A minibinder against small ubiquitin-related modifier 1-like

The binder covered a surface built from beta strands and an adjoining helix, where aromatic side chains lay among lysines and arginines. This surface belonged to the target, small ubiquitin-related modifier 1-like from Cucurbitaceae. All structures and binding effects described here were computed, and none was measured.

Target sequence: MSKREESTRKPESEPDPEYVNIKVNGQDGSEVYFRVRKKTQLKKLMASYCQRQGQDQRIVAFLLDGHHITGNQTPEQLELKDGDEIDAMNHHGGGGGANCGFL

Starting binder sequence: SEILERIERRLSEAKSVADMRRAAEEFVEELEAMVSSEEVAEAIEFEMMSEVLQAEMAEKKKGAPLSEEEKQKFKEDILRAARRLMKLALENQ

Here is the predicted structure of the unmutated complex.
């Protein structure tokens, strides 16, 4: 059986070296999980997180080990490993609900 | 649409989180075949499989199979996402 197409997007019980599972921790103690390709920019994860939490993406900072990260960075560039955690923190007031253009 | 009816039926028949994953995967395959943009196809997969991942992680954290009530919650979340993604796919054929 080939490992070509069937394995590309469907990690069953086995790790897929092209993906990492990332946990995003909110200040309210919430935890949201994402499976992201290592070479894909994190902007989709960030937008999805904000949408799920009802937060304006412009007021949410994402931190890896206390350092700000941007949506143009990838898990590969950040050397993220399976189970690594990103912190989502509000850094400017206003409070949520604003839709930040997520598709 | 027939695609939404299929995932709704498969979710109603799902007895485990693994069944939910299978239903979601089939839905993603059907929607990906509708869209011409690789970027939109990737977004569809990402969003749908993220909903399944929440159920999988809840079960892992619990250390036991989800209750019927917990499963119903996640099935509803998955179906809500499916409806939203179907609309996206139709707008991007």
């Amino acid at each position: 059986m080939s490992k070509r197409e069937e394995s590309t997007r469907k990690p069953e019980s086995e790790p897929d070296p092209e993906y990492v599972n990332i946990k995003v921790n909110g200040q309210d103690g919430s935890e949201v999980y994402f499976r992201v390709r290592k070479k894909t920019q994190l902007k989709k994860l960030m937008a999805s997180y904000c949408q799920r939490q009802g937060q304006d993406q412009r007021i949410v900072a994402f931190l890896l080990d206390g350092h700000h990260i941007t949506g143009n960075q990838t898990p590969e560039q950040l050397e993220l490993k399976d189970g690594d955690e990103i912190d989502a923190m509000n850094h400017h007031g206003g409070g949520g609900g604003a839709n930040c253009g997520f598709l | 649409s027939e695609i939404l009816e299929r995932i709704e039926r498969r979710l109603s028949e799902a007895k485990s989180v693994a069944d939910m994953r299978r239903a979601a995967e089939e839905f993603v395959e059907e929607l990906e075949a509708m869209v011409s943009s690789e970027e939109v196809a990737e977004a569809i997969e990402f969003e749908m499989m993220s909903e399944v991942l929440q159920a999988e992680m809840a079960e892992k954290k619990k250390g036991a199979p989800l209750s019927e009530e917990e499963k119903q919650k996640f099935k509803e979340d998955i179906l809500r996402a499916a409806r939203r993604l179907m609309k996206l796919a139709l707008e991007n054929q």

The starting binder met the target mainly through its third helix, with help from its second. It served as the first lead, and each mutant was made from the current lead and compared with it.

Mutant 1. E29M, in helix 2, had an essentially neutral predicted effect. The glutamate had formed a salt bridge with target R9, whereas methionine found no lasting partner. That bridge apparently contributed little, and the lead was unchanged.

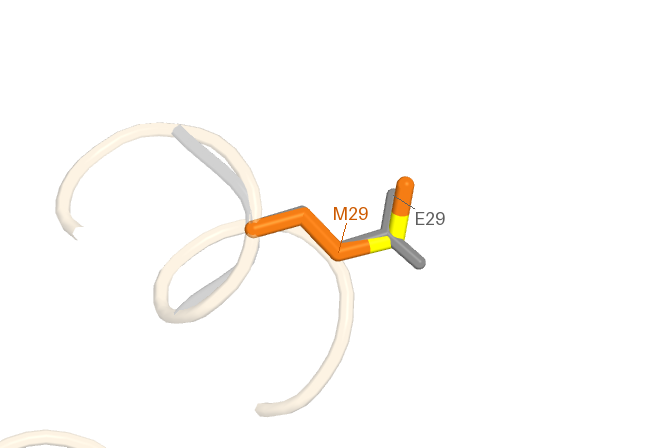
E29M with the old binder laid onto the new pose, the old side chain gray and the new one orange; target residues, blue in close-ups, are too distant to appear. Only one of the repeated predictions is pictured each time, with dashes for its possible hydrogen bonds; the text follows the consensus of the predictions, so the two can differ.

Mutant 2. E42L, in helix 3, was about level with the current lead by the score and was not kept. A salt bridge to target K44 gave way to a glancing contact with target K3, suggesting that this charge pair was also dispensable.

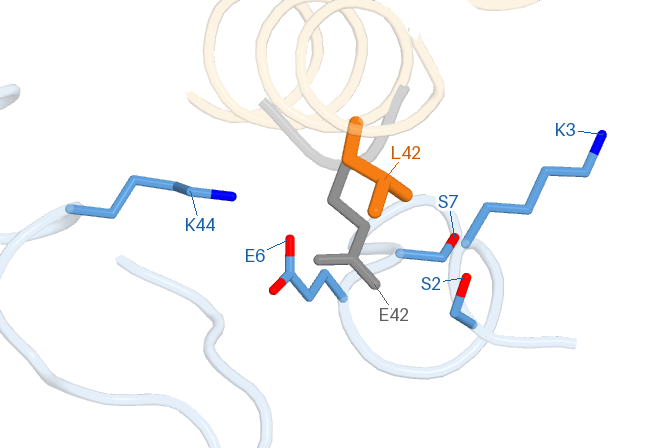
E42L with target S2, K3, E6, S7 and K44.

Mutant 3. For L53A, in helix 3, the predicted effect was negative. Leucine had rested against target strand residues Y33, F34 and R35, while alanine only grazed Y33. Binder E45 gained a salt bridge to target R37, but this seemingly could not replace the lost packing. Leucine stayed.

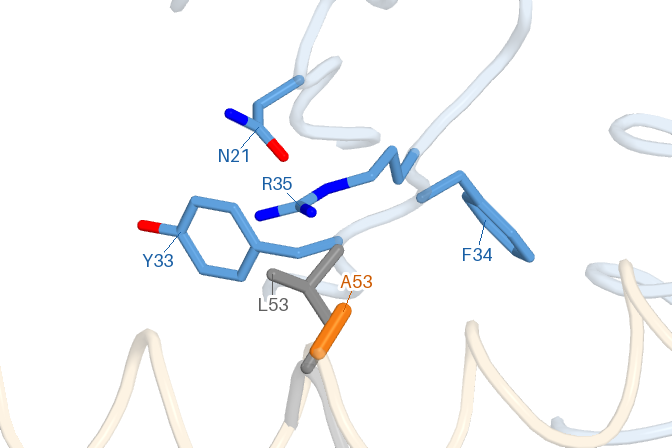
L53A beside target N21, Y33, F34 and R35.

Mutant 4. F46W, Q54M and M57W, made together in helix 3, were far inferior by the score and were discarded. In the lead, binder F46 lay against target F34, K44 and L45. Binder Q54 hydrogen-bonded to the backbone of target Y33, a residue that binder M57 also touched. The mutant could not be placed on the target with confidence. Excess bulk or loss of the amide may have been responsible, but no single edit could be blamed.

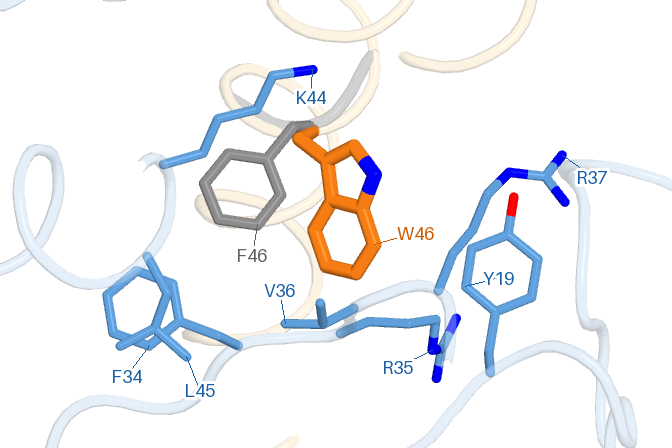
F46W, with the mutant laid onto the earlier design's pose, among target residues including F34, V36, K44 and L45.

Mutant 5. Q54N had a large positive predicted effect and became the current lead. Asparagine, one methylene shorter, preserved the packing and backbone hydrogen bond with target Y33 but gave up contact with target R52. Binder S50 also gained a hydrogen bond to the backbone of target R35. The shorter amide plausibly let helix 3 settle against the strand, where backbone groups offered polar partners.

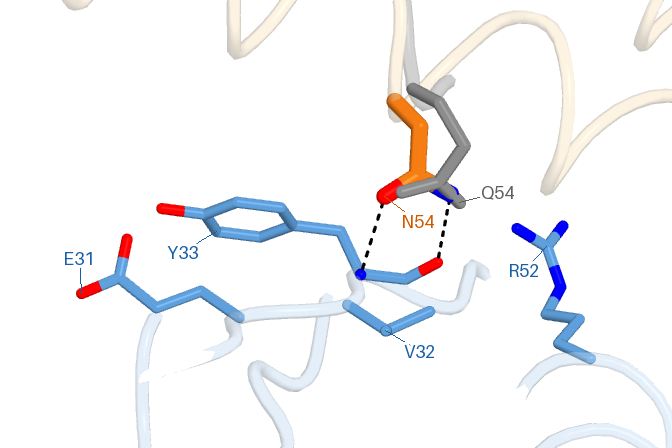
Q54N with target E31, V32, Y33 and R52.

Mutant 6. L53M proved far inferior by the score and was dropped. Leucine had contacted target N21, Y33, F34 and R35, and methionine retained only the first two. Binder S50 also lost its contact with target F34 and its bond to the R35 backbone. Since alanine had fared poorly too, the site seemed to need leucine's branched shape as well as its nonpolar character.

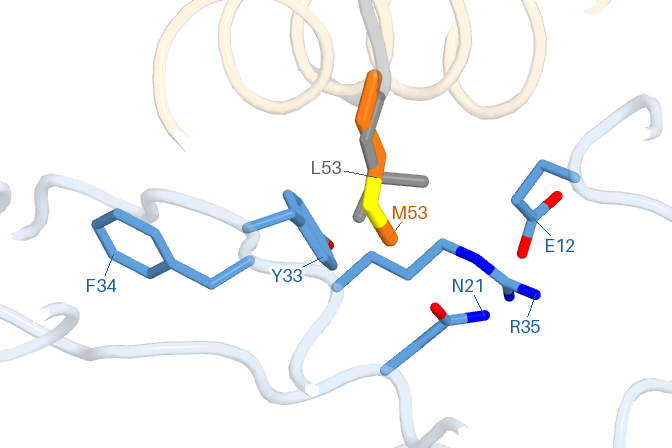
L53M among target E12, N21, Y33, F34 and R35.

Mutant 7. With E25H, in helix 2, the predicted effect was negligible and the lead stood. Neither glutamate nor histidine engaged the target persistently, so there was little interaction to lose or gain.

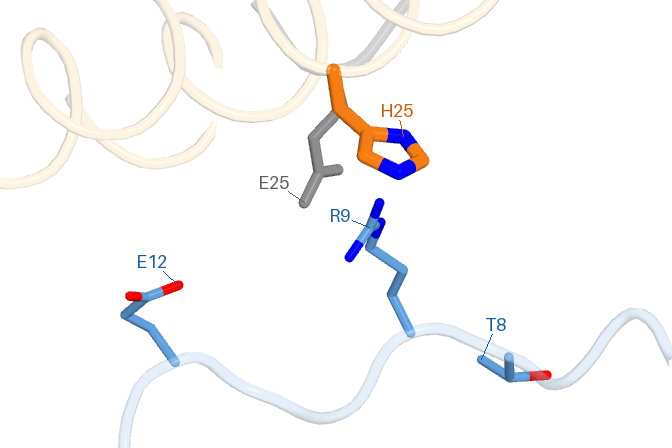
E25H near target T8, R9 and E12.

Mutant 8. E25K roughly tied with the current lead by the score and was not adopted. Lysine also lacked a stable partner on the target, suggesting that charge reversal alone accomplished little here.

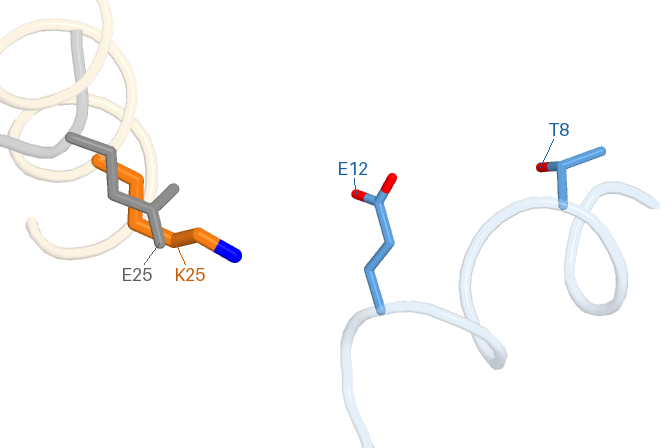
E25K near target T8 and E12.

Mutant 9. The predicted effect of E47L, in helix 3, was negative. Glutamate had hydrogen-bonded to S48 on the target's helix, whereas leucine could form no such side-chain bond and scarcely reached the serine. The hydroxyl probably favored a polar neighbor, and glutamate was retained.

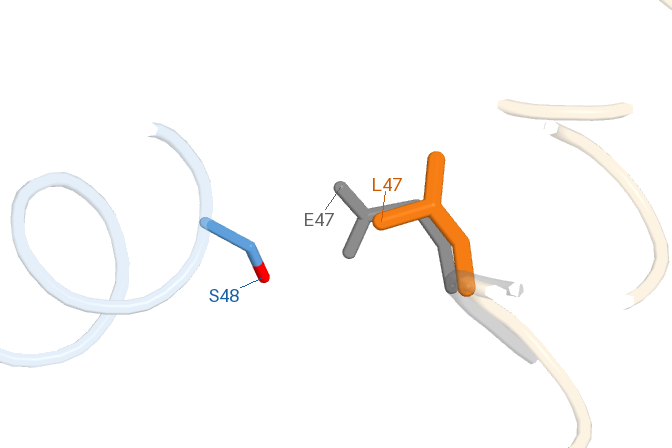
E47L opposite target S48.

Mutant 10. A43T, in helix 3, was superior by the score and was carried forward. Alanine had only brushed target K44, but threonine made a hydrogen bond to it. Adding a hydroxyl on a short side chain likely turned mere proximity into a useful interaction.

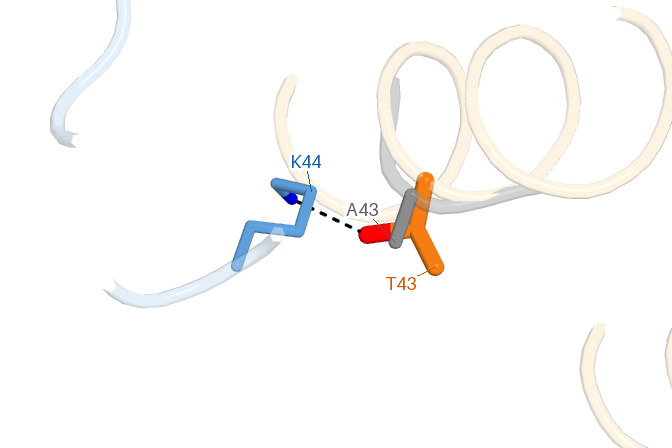
A43T beside target K44.

Mutant 11. T43N was inferior by the score, so threonine remained. The hydrogen bond to target K44 was replaced by a faint contact, although a potentially repulsive approach of binder R21 to target R35 also disappeared. Polarity alone appeared insufficient, perhaps because the amide could not occupy the position of threonine's hydroxyl.

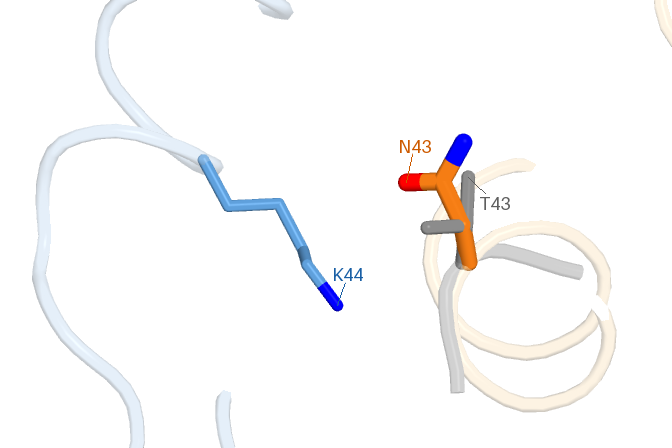
T43N beside target K44.

Mutant 12. E25R in helix 2, combined with E39D and F46L in helix 3, had a positive predicted effect, and all three entered the current lead. Where glutamate had been unengaged, R25 touched target T8 and formed a salt bridge with target E12, though it also approached the like-charged target R35. D39 turned a marginal contact with target K44 into a salt bridge and a backbone hydrogen bond. L46 kept target F34 and K44 as neighbors and exchanged R35, L45 and S48 for V36. Meanwhile, binder R21 left the vicinity of target R35, bonded to the backbones of target R9 and K10, and lay against K10. Broader engagement of the target's N-terminal segment may have helped, but this mutant did not separate the edits' contributions.

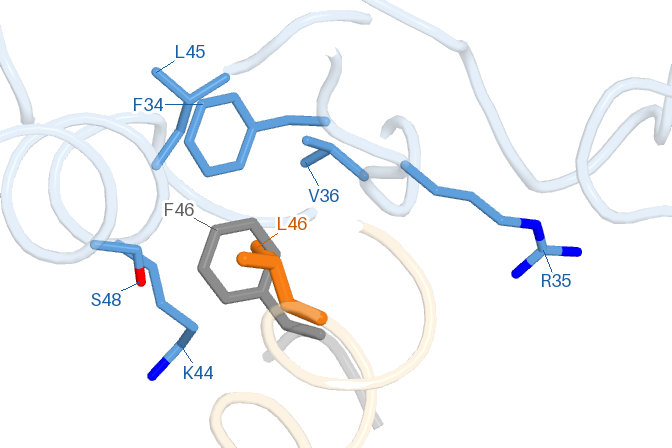
F46L among target F34, R35, V36, K44, L45 and S48.

Mutant 13. E47Q made no appreciable difference by the score and was left out. Glutamine reproduced glutamate's packing and hydrogen bond with target S48. Taken with E47L, this suggested that hydrogen bonding mattered more than charge at this position.

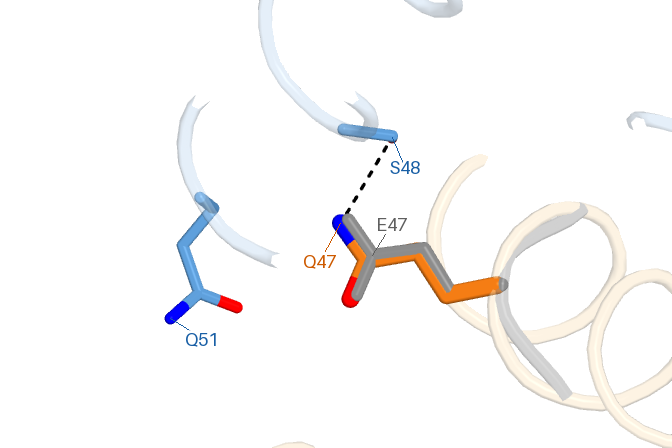
E47Q with target S48 and Q51.

Mutant 14. E45A and S50P in helix 3, together with D77T in helix 4, had a strongly negative predicted effect, and none was kept. Alanine forfeited a hydrogen bond and packing with target Y19 and a salt bridge with target R37. Proline still touched target F34 but lost the bond to the R35 backbone, and threonine lost the bridge to target R52. Binder L46 also shifted from target F34 to S48. Proline may have distorted the helix, though its effect could not be distinguished from the other losses.

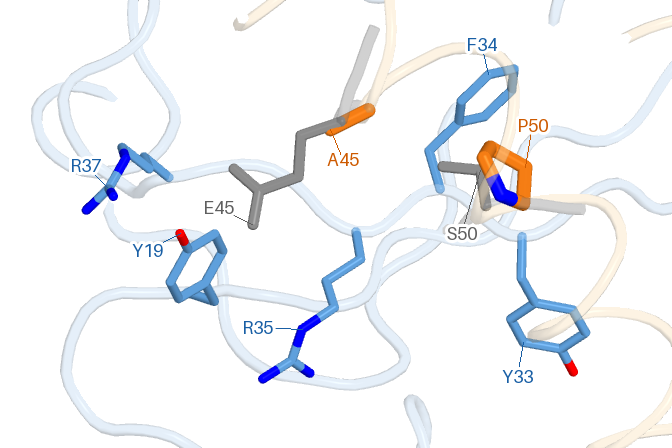
S50P and E45A with target Y19, Y33, F34, R35 and R37.

Mutant 15. For D39E, a return to the starting residue, the predicted effect was about neutral, and aspartate stayed. Both acids made the same salt bridge and backbone hydrogen bond with target K44. The gain in mutant 12 therefore probably came from E25R, F46L or both.

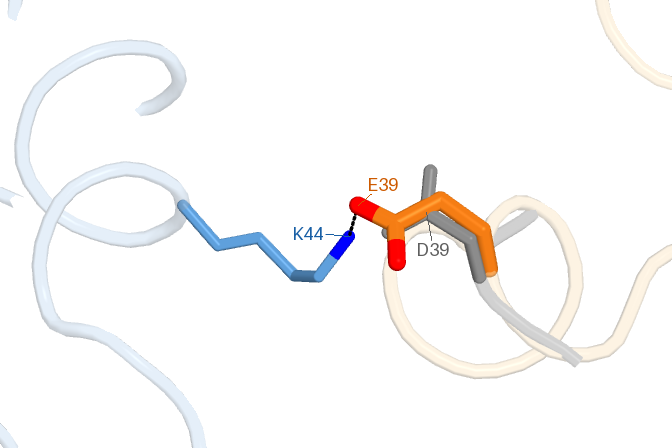
D39E beside target K44.

Mutant 16. S50W was far inferior by the score and was set aside. Tryptophan kept serine's contact with target F34 and a bond to the R35 backbone, and it additionally reached target K44, L45 and S48. However, binder R21 lost its backbone bonds to target R9 and K10 and its packing against K10. The large ring may have shifted the binder, gaining local contacts at the expense of the overall fit.

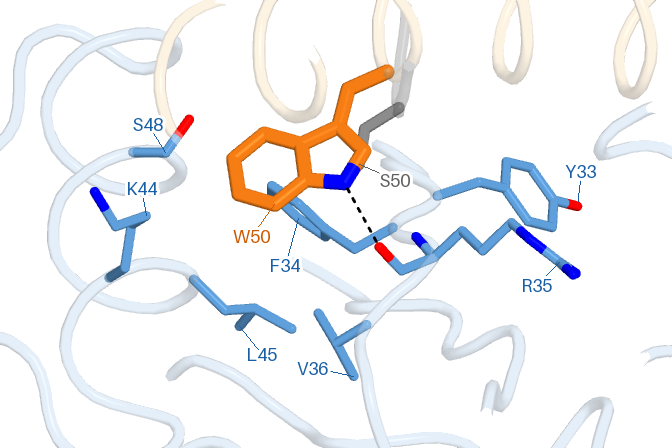
S50W among target residues including F34, R35, K44, L45 and S48.

Mutant 17. E51Q, in helix 3, was comparable to the current lead by the score and did not replace it. Glutamine lay against target R52 without glutamate's salt bridge. Binder D77 also lost its bridge to R52, and binder L46 its contact with target F34. The contacts did not explain why these losses cost so little.

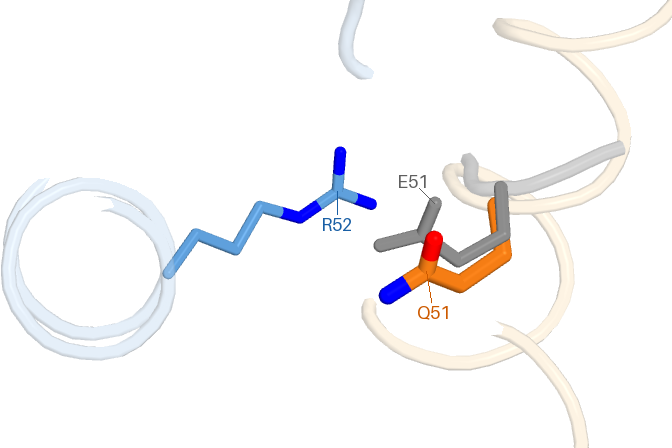
E51Q beside target R52.

The best design overall was mutant 12, which carried E25R, E39D, A43T, F46L and Q54N. It was far superior to the starting binder by the score, and its interface was predicted with confidence.

Final binder sequence: SEILERIERRLSEAKSVADMRRAAREFVEELEAMVSSEDVAETIELEMMSEVLNAEMAEKKKGAPLSEEEKQKFKEDILRAARRLMKLALENQ

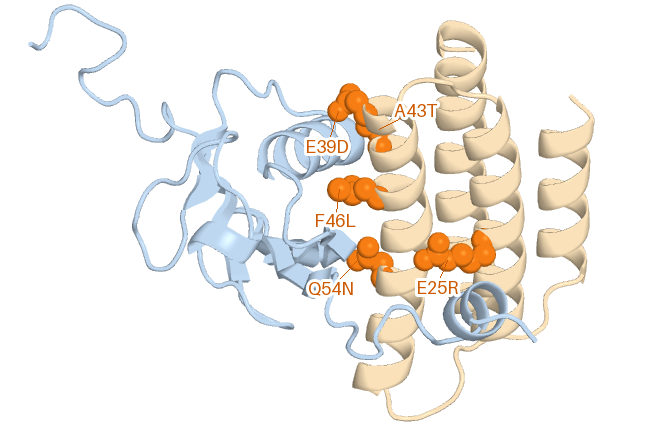
The whole final complex, with the target pale blue, the binder pale orange and side chains that differ from the start as orange spheres.

The predictions favored a helix fitted closely along the target strand from Y33 to R35. On the binder, this meant leucine at 53 for packing, with asparagine at 54 and a small serine at 50 bonding to the target backbone. They also favored threonine at binder position 43 facing target K44, and glutamate or glutamine at 47 facing target S48. Leucine at binder position 46 and arginine at 25, which reached the target's N-terminal segment, were supported only in combination. Individual salt bridges from binder positions 29, 42 and 51 appeared expendable in the designs where they were tested, and either acid served at 39. Among binder edits, the predictions argued against alanine or methionine at 53, tryptophan at 50, leucine at 47 and asparagine at 43. They also disfavored the combination that put tryptophans at 46 and 57 with methionine at 54, and the one that put proline at 50 while removing the acids at 45 and 77.